# Recognizing a bacterial C-type lysozyme inhibitor domain

A surface that mixes oily side chains with charged ones poses a double problem: a binder must cover the first without stranding the second away from water. This site, on a bacterial C-type lysozyme inhibitor domain-containing protein, is such a surface. All structures and binding outcomes described here are computed, not measured.

Target: MSISMLTGMVIFASGTVAAKEAYDGKSNFICATQGVMACVDGAICSKGQARDFDMPDFMMVDFKGKVIRAFYDGDKEATSPIKYMESSGSQLILQGVENNHGWSLAVHRESGRMNVGVSGSEVSFSLFGACQVL

Starting antibody Fv: VH: QVKLVQSGAEVKKPGASVKVSCKASGYTLTRYLIAWVRQAPGQGLEWIGEISLSSGYTNYAQKFQGRATMTADTSTSTVYMELSSLRSEDTAVYYCARRGRFLGDSFVWGQGTTVTVSS VL: DIQMTQSPSSLSASVGDRVTITCQASQDILLVLNWYQQKPGKAPKLLIYYAKILESGVPSRFSGSGSGTDYTFTISSLQPEDIATYYCQQMNRRPWTFGGGTKVEIK

The predicted pose of the binder on its target:
């Protein structure tokens, strides 16, 4: 594993031809976090980048391993099991639980845009970004 | 439940090095970051740096860059912090601390290791 | 580096008093701030994370507030067991800097 390979050459596919199931629940992909919204106590929210909230800069979906591999600022790597996958409609949806917080990752099948919601009883995060098939 | 147990007190002379250990017990902690923090007598807390137990990646405060070296032995769930070229102002209690994955969650501290540097 | 200015450096109060401690960051830290309690001879203990959220098992008399650069820690009714030094720490940007601490004593 090396976050430096992904960081040293960031290539996002511009202009996709009508995607033929690029996010089909079988092919691994990687997502980059471009922004984070954090909300505390249901009322106070802050906007920043992944490193501002110790959220991953990159998340790789490993379908064979059934995990999300998260890469944080400072080269910290972590995994979280995928507990649920839904591939209906225009989005691929993956869900799990980590450290007493629920997470839900949604990837638009055509555009590769993604959002992640991380839910706890007192703090929540929304991560926004885009994915690329590996 | 995770516990962090540190090595015993050290007395050193200026110019020597010290190596403090921090053993995580209560099961393998492959997803945690271990921080090192020190506290000089009668003073506040100062962050030295951190090491990823799973990857061994390190990050040091600029003040300690070049003098502090952190390593990990994943087979024993132990991290080490070595501070070289010791001076009297390095006299402090050195703590290791485990940082949880989501902000503020599961932040656990070791008991501290006293390092005394005297001529 | 983000500087954390904590005040006061010490205070004395009676049992039952409301105690207020402040931390000011040199830049916006986006609520990413912890409060710790440290008793003599002991390691620090996390009380509050993300500025406002109590750690599990922490009594409700402890609270945190603030945003941006200005943060406040409150003990609503000081108890004898609250004699300690209290520290804030920002975790927005490395290095994770601490405030200078506030020593709380009983009159």
């Amino acid at each position: 594993m090396s976050i430096s390979m992904l960081t040293g050459m960031v290539i996002f596919a511009s202009g996709t031809v009508a995607a033929k199931e690029a996010y089909d629940g079988k092919s691994n992909f990687i997502c980059a976090t471009q922004g984070v919204m954090a909300c505390v106590d249901g009322a106070i929210c802050s906007k920043g980048q992944a490193r501002d909230f110790d959220m991953p800069d990159f998340m790789m979906v490993d379908f064979k391993g059934k995990v999300i591999r998260a890469f944080y600022d400072g080269d910290k790597e972590a995994t979280s099991p995928i507990k649920y996958m839904e591939s209906s409609g225009s989005q691929l949806i993956l869900q799990g639980v980590e450290n007493n917080h629920g997470w839900s990752l949604a990837v638009h099948r055509e555009s590769g845009r993604m959002n992640v919601g991380v839910s706890g009883s007192e703090v929540s995060f929304s991560l926004f970004g885009a994915c690329q098939v590996l | 439940q995770v516990k962090l147990v540190q090595s015993g007190a050290e007395v050193k002379k200026p110019g020597a090095s010290v190596k403090v250990s921090c053993k995580a017990s209560g099961y393998t902690l492959t997803r945690y970051l271990i921080a090192w923090v020190r506290q000089a007598p009668g003073q506040g807390l100062e962050w030295i740096g951190e090491i990823s137990l799973s990857s061994g990646y390190t990050n040091y405060a600029q003040k300690f860059q070049g003098r502090a070296t952190m390593t990990a032995d994943t087979s024993t769930s132990t991290v080490y912090m070595e501070l070289s070229s010791l001076r009297s102002e390095d006299t402090a209690v050195y703590y290791c601390a485990r940082r949880g994955r989501f902000l503020g969650d599961s932040f656990v501290w070791g008991q501290g290791t006293t390092v005394t540097v005297s001529s | 580096d983000i500087q954390m200015t904590q005040s006061p450096s010490s205070l004395s109060a009676s049992v039952g008093d409301r105690v207020t401690i402040t931390c000011q960051a040199s830049q916006d830290i986006l609520l990413v701030l912890n409060w710790y309690q440290q008793k003599p001879g002991k390691a620090p203990k996390l009380l509050i994370y993300y500025a406002k959220i109590l750690e599990s098992g922490v009594p409700s008399r402890f609270s945190g507030s603030g945003s941006g650069t200005d943060y406040t820690f409150t003990i609503s009714s000081l108890q004898p067991e609250d004699i300690a030094t209290y520290y804030c720490q920002q975790m927005n940007r490395r290095p994770w800097t601490f405030g200078g601490g506030t020593k709380v004593e009983i009159k």

HC and LC mark the antibody's heavy and light chains, each numbered sequentially; residues without a chain label belong to the target. Each variant is compared with the parent sequence, the best design up to that point.

## 1. HC 31, HC 55 and LC 94

Changing R to N at HC position 31, S to R at HC 55 and R to A at LC 94 gives a predicted loss. In the parent, HC R31 forms a salt bridge with E98 and LC R94 with D73, while HC S55 grazes D75. Removing both bridges may matter, but the variant cannot be placed reliably.

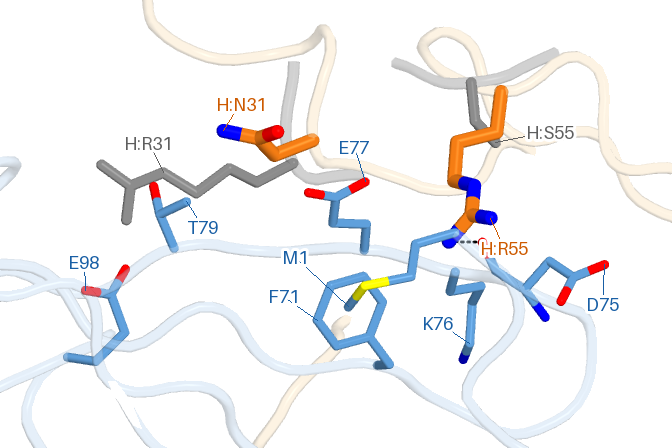
HC S to R at 55 and R to N at 31 near D75, E77 and E98, with old side chains gray, new ones orange and target residues blue. Here and below, any dashes link polar atoms that lie close in one sampled model; only those that persist from model to model count as bonds in the text.

## 2. LC 30

L to I at LC position 30 brings a predicted loss. The leucine, in CDR-L1, rests against S46, D52 and F53. Isoleucine branches closer to the backbone and may fit less well, though no dependable model of the complex confirms this.

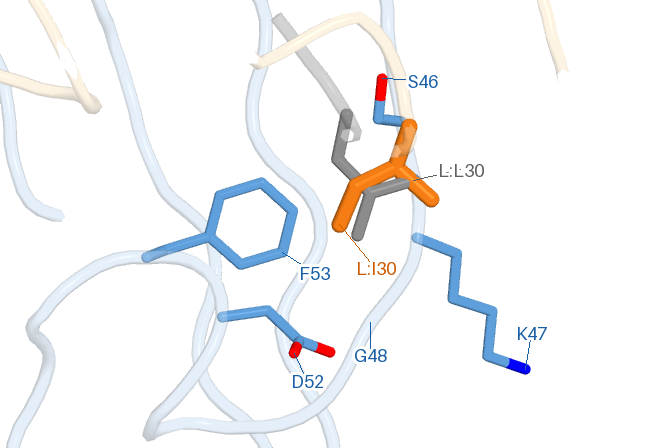
LC L to I at 30 beside S46, D52 and F53.

## 3. HC 57, LC 32 and LC 94

Together, Y to T at HC position 57, V to I at LC 32 and R to Y at LC 94 produce a predicted loss. The original residues respectively brush D75, touch F53 and pair with D73. Tyrosine cannot replace that charge pair, but with the binding geometry uncertain, the cause stays open.

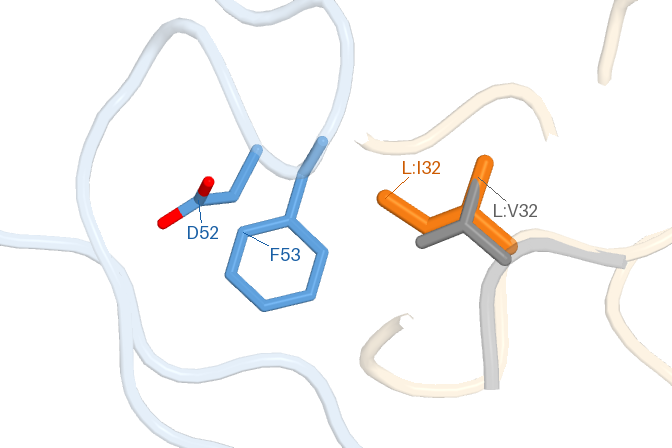
LC V to I at 32 near D52 and F53, overlaid on the parent's pose.

## 4. HC 31, LC 30 and LC 31

R to H at HC position 31, L to P at LC 30 and L to V at LC 31 amount to a predicted loss. The changes put at risk the E98 salt bridge and the leucines' contacts with I44, S46, D52 and F53. Proline might also distort CDR-L1, although the variant's placement is unresolved.

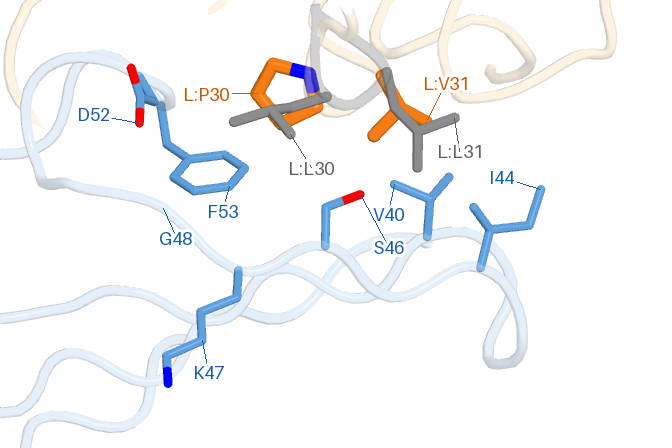
LC L to P at 30 and L to V at 31 near I44, S46 and F53.

## 5. HC 57, HC 103, LC 31 and LC 92

This variant changes Y to D at HC position 57, L to F at HC 103, L to E at LC 31 and N to L at LC 92, for a predicted loss. No trustworthy complex emerges. Possible costs include acids near D75 and the nonpolar I44, extra bulk where HC L103 meets F53 and F125, and removal of the amide from LC N92, which hydrogen-bonds to the D52 backbone.

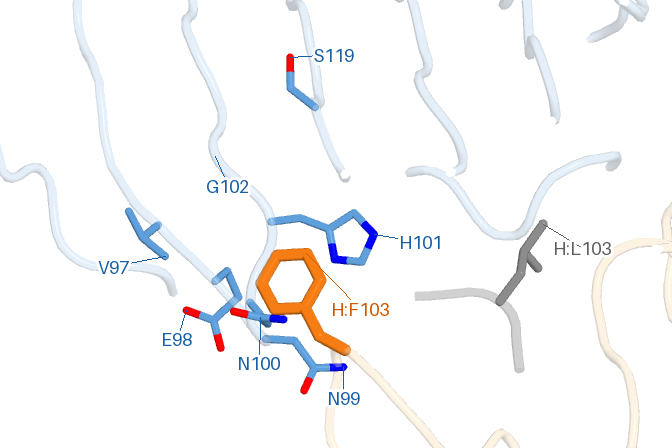
HC L to F at 103, overlaid on the parent's pose, with E98, N99 and H101.

## 6. HC 103

L to P at HC position 103 yields a large predicted gain. This CDR-H3 residue keeps F125 and trades F53 for V123, while HC R101 leaves A78 and LC L31 leaves I44. The contacts alone do not explain the gain; proline may stiffen the loop in a shape that suits the hydrophobic patch. The variant becomes the parent.

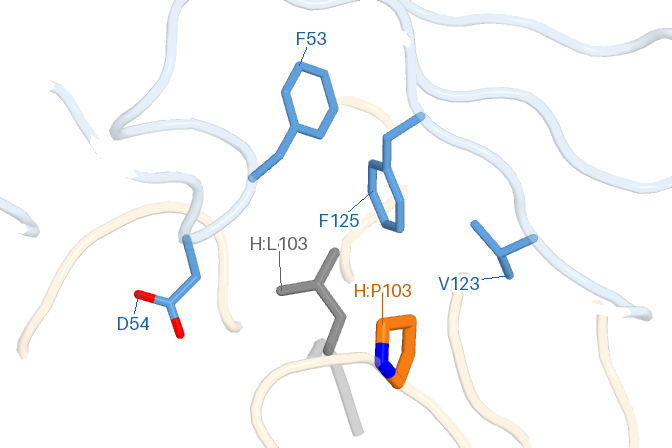
HC L to P at 103 among F53, V123 and F125.

## 7. HC 52, LC 53 and LC 92

A predicted gain follows from S to D at HC position 52, I to A at LC 53 and N to S at LC 92. HC D52 lightly meets K76, E77 and A78, where serine only grazed E77. Alanine withdraws most contact from V40 and E122, and LC S92 keeps the hydrogen bond to the D52 backbone but drops the one to its side chain.

Elsewhere, LC L31 reaches S46, HC R101 leaves Y72 and HC E50 approaches the like-charged D54. These shifts offer no clear explanation. All three changes are carried forward.

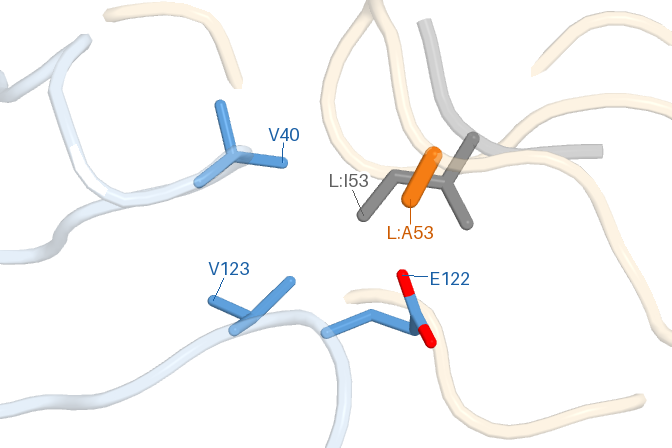
LC I to A at 53 beside V40, E122 and V123.

## 8. HC 102

With F to S at HC position 102, the predicted loss is large. The phenyl ring lies against M55, E98, H101, V118 and F125. A small polar serine probably leaves that space unfilled, and the variant has no credible docked position.

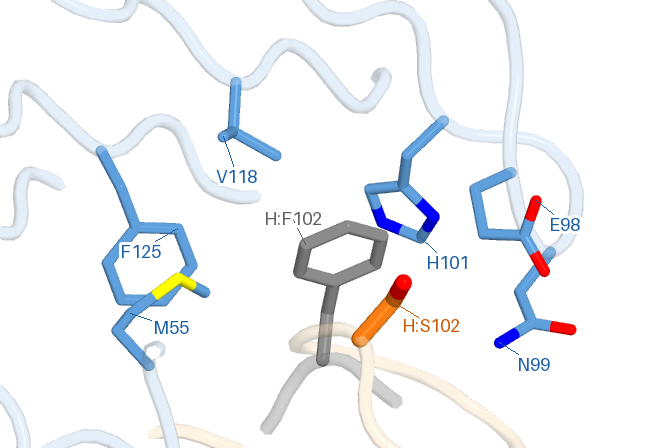
HC F to S at 102 amid M55, H101, V118 and F125.

## 9. HC 52, HC 99 and HC 102

D to Q at HC position 52, R to Y at HC 99 and F to S at HC 102 also give a large predicted loss. The complex is poorly defined. Light contacts around K76 and the salt bridge from HC R99 to D54 are at stake, but the missing phenyl ring could suffice, as variant 8 shows.

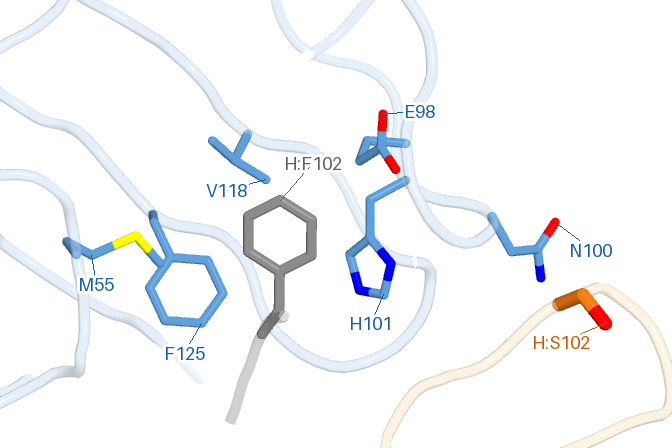
HC F to S at 102, overlaid on the parent's pose near M55, H101 and V118.

## 10. HC 55, HC 102, LC 30 and LC 50

Combining S to F at HC position 55, F to L at HC 102, L to I at LC 30 and Y to F at LC 50 leads to a large predicted loss. HC L102 touches H101, V123 and F125 but no longer M55, E98 or V118, suggesting that oiliness cannot substitute for the ring's shape.

HC F55 gives up a hydrogen bond to the E77 backbone and rests on A78. LC F50 forfeits hydrogen bonds to S46 and the A38 backbone, while LC I30 keeps leucine's contacts. HC R31 also loses hydrogen bonds to T79 and N99. The costs cannot be separated.

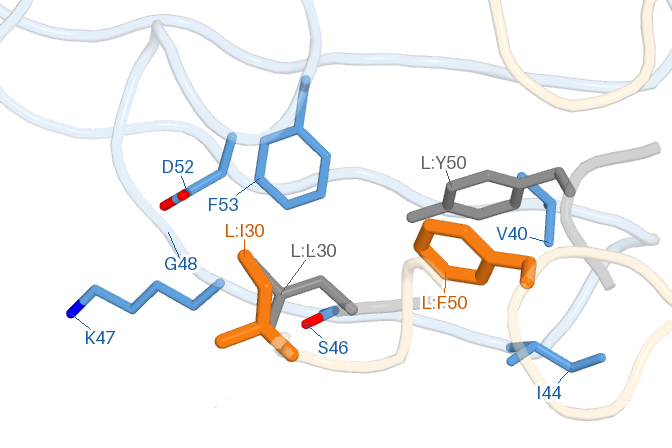
LC Y to F at 50 and L to I at 30 near V40, S46 and F53.

## 11. LC 92

Reverting S to N at LC position 92 leaves predicted binding essentially unchanged. Either residue hydrogen-bonds to the D52 backbone, so the gain in variant 7 probably arose from its other changes. New links from HC D52 to K76 and from the HC P103 backbone to H101 bring no net benefit, and serine stays.

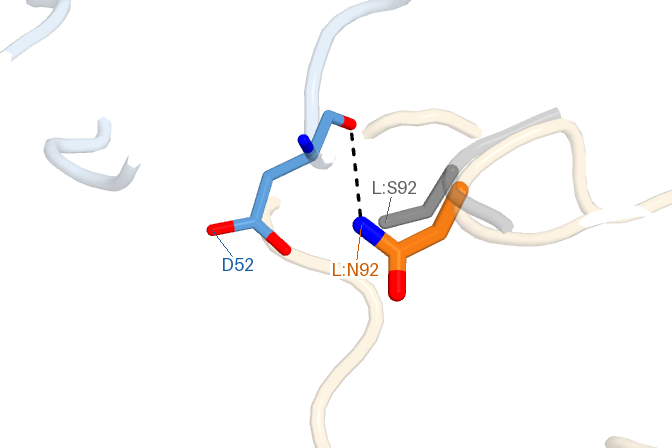
LC S to N at 92 beside D52.

## 12. HC 31, HC 53, LC 30 and LC 52

R to K at HC position 31, L to P at HC 53, L to F at LC 30 and K to Y at LC 52 deliver a predicted gain. LC F30 keeps leucine's contacts and extends over K47 and G48. LC Y52 covers V40 and I44 as lysine did, perhaps suiting these nonpolar residues better. HC 53 makes no lasting contact either way.

HC K31 retains its backbone hydrogen bond to N99 but loses T79 and the E98 salt bridge. HC R101 regains A78, HC E50 moves away from D54, and HC S55 and HC Y57 release E77 and D75. No single change can be credited, and all four enter the parent.

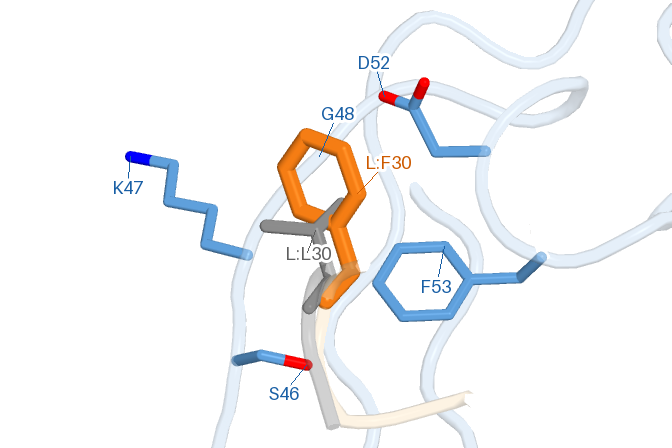
LC L to F at 30 near K47, G48, D52 and F53.

## 13. LC 30

F to K at LC position 30 makes no appreciable predicted difference. Lysine keeps the backbone hydrogen bond to S46 and the contacts with D52 and F53, and exchanges packing over K47 and G48 for a hydrogen bond to the K47 backbone. A ring thus seems optional here. The parent keeps phenylalanine.

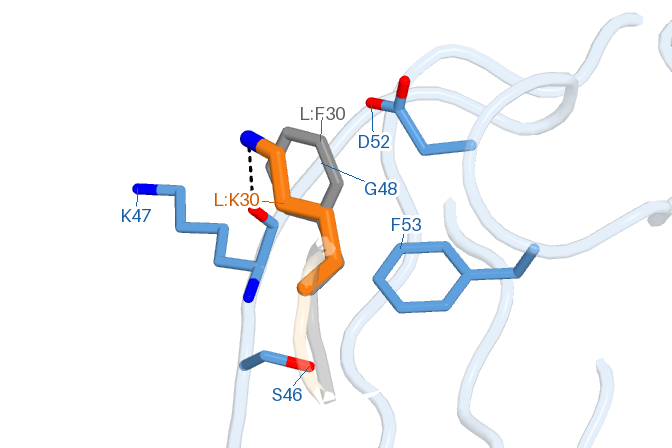
LC F to K at 30 near S46, K47 and D52.

## 14. HC 31, HC 99, LC 32 and LC 50

K to Q at HC position 31, R to H at HC 99, V to I at LC 32 and Y to M at LC 50 are together predicted to be neutral. HC Q31 preserves the backbone bond to N99, and LC I32 still meets F53. Histidine sheds both the D54 salt bridge and a like-charge approach to K76, effects that may cancel. Methionine keeps V123 and adds V40 but gives up A38, F53 and F125, while LC F30 loses its S46 hydrogen bond. The parent stands.

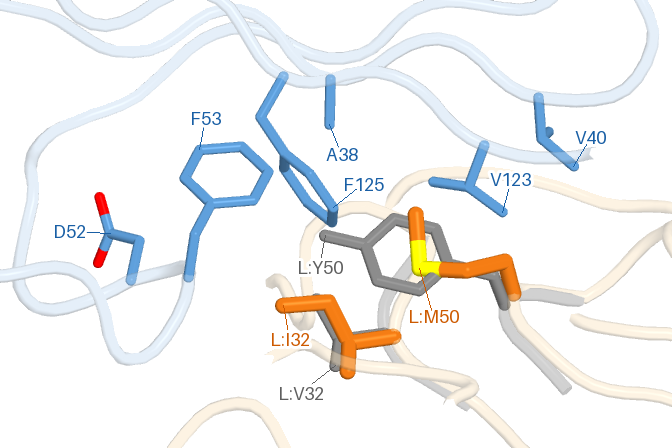
LC Y to M at 50 and V to I at 32 near V40, F53 and V123.

## 15. HC 102, LC 52, LC 53 and LC 94

Changing F to R at HC position 102, Y to L at LC 52, A to S at LC 53 and R to T at LC 94 results in a large predicted loss. The variant cannot be positioned with confidence. The LC changes affect contacts with V40, I44 and E122 and remove a salt bridge to D54, but the likeliest cause is a charge where the phenyl ring met M55 and V118.

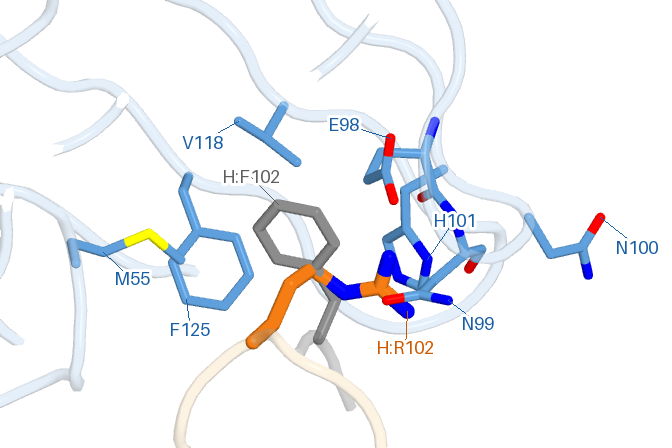
HC F to R at 102, overlaid on the parent's pose near M55, E98 and V118.

## What the target asks of a binder

The best design is variant 12, which also carries the changes from variants 6 and 7. It shows a large predicted gain over the start, with a confidently modelled interface.

Final sequence: VH: QVKLVQSGAEVKKPGASVKVSCKASGYTLTKYLIAWVRQAPGQGLEWIGEIDPSSGYTNYAQKFQGRATMTADTSTSTVYMELSSLRSEDTAVYYCARRGRFPGDSFVWGQGTTVTVSS VL: DIQMTQSPSSLSASVGDRVTITCQASQDIFLVLNWYQQKPGKAPKLLIYYAYALESGVPSRFSGSGSGTDYTFTISSLQPEDIATYYCQQMSRRPWTFGGGTKVEIK

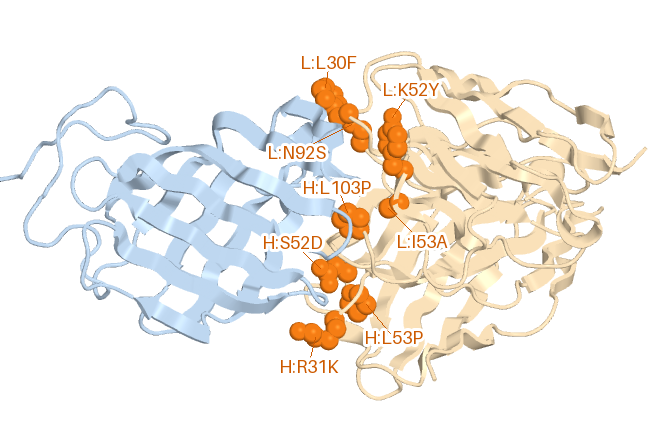
The final complex, with the target pale blue, the binder pale orange and side chains that differ from the start as orange spheres.

The predictions favor a nonpolar CDR-H3 core: phenylalanine at HC 102 against M55, H101 and V118, and proline at HC 103 against V123 and F125. Beside it, LC V32 and LC Y50 cover F53, and LC Y52 covers V40 and I44. LC 30 accepts phenylalanine or lysine, and LC 92 takes serine or asparagine to bond with the D52 backbone.

LC R93 and LC R94 pair with the acidic D52 and D54. Every variant replacing LC R94 shows a predicted loss, though none changes it alone. The positive charges at HC 31 and HC 99 appear more negotiable.

The predictions argue against isoleucine at LC 30 and, most strongly, against replacing HC F102: serine alone brings a large predicted loss, as do the combinations containing leucine or arginine there.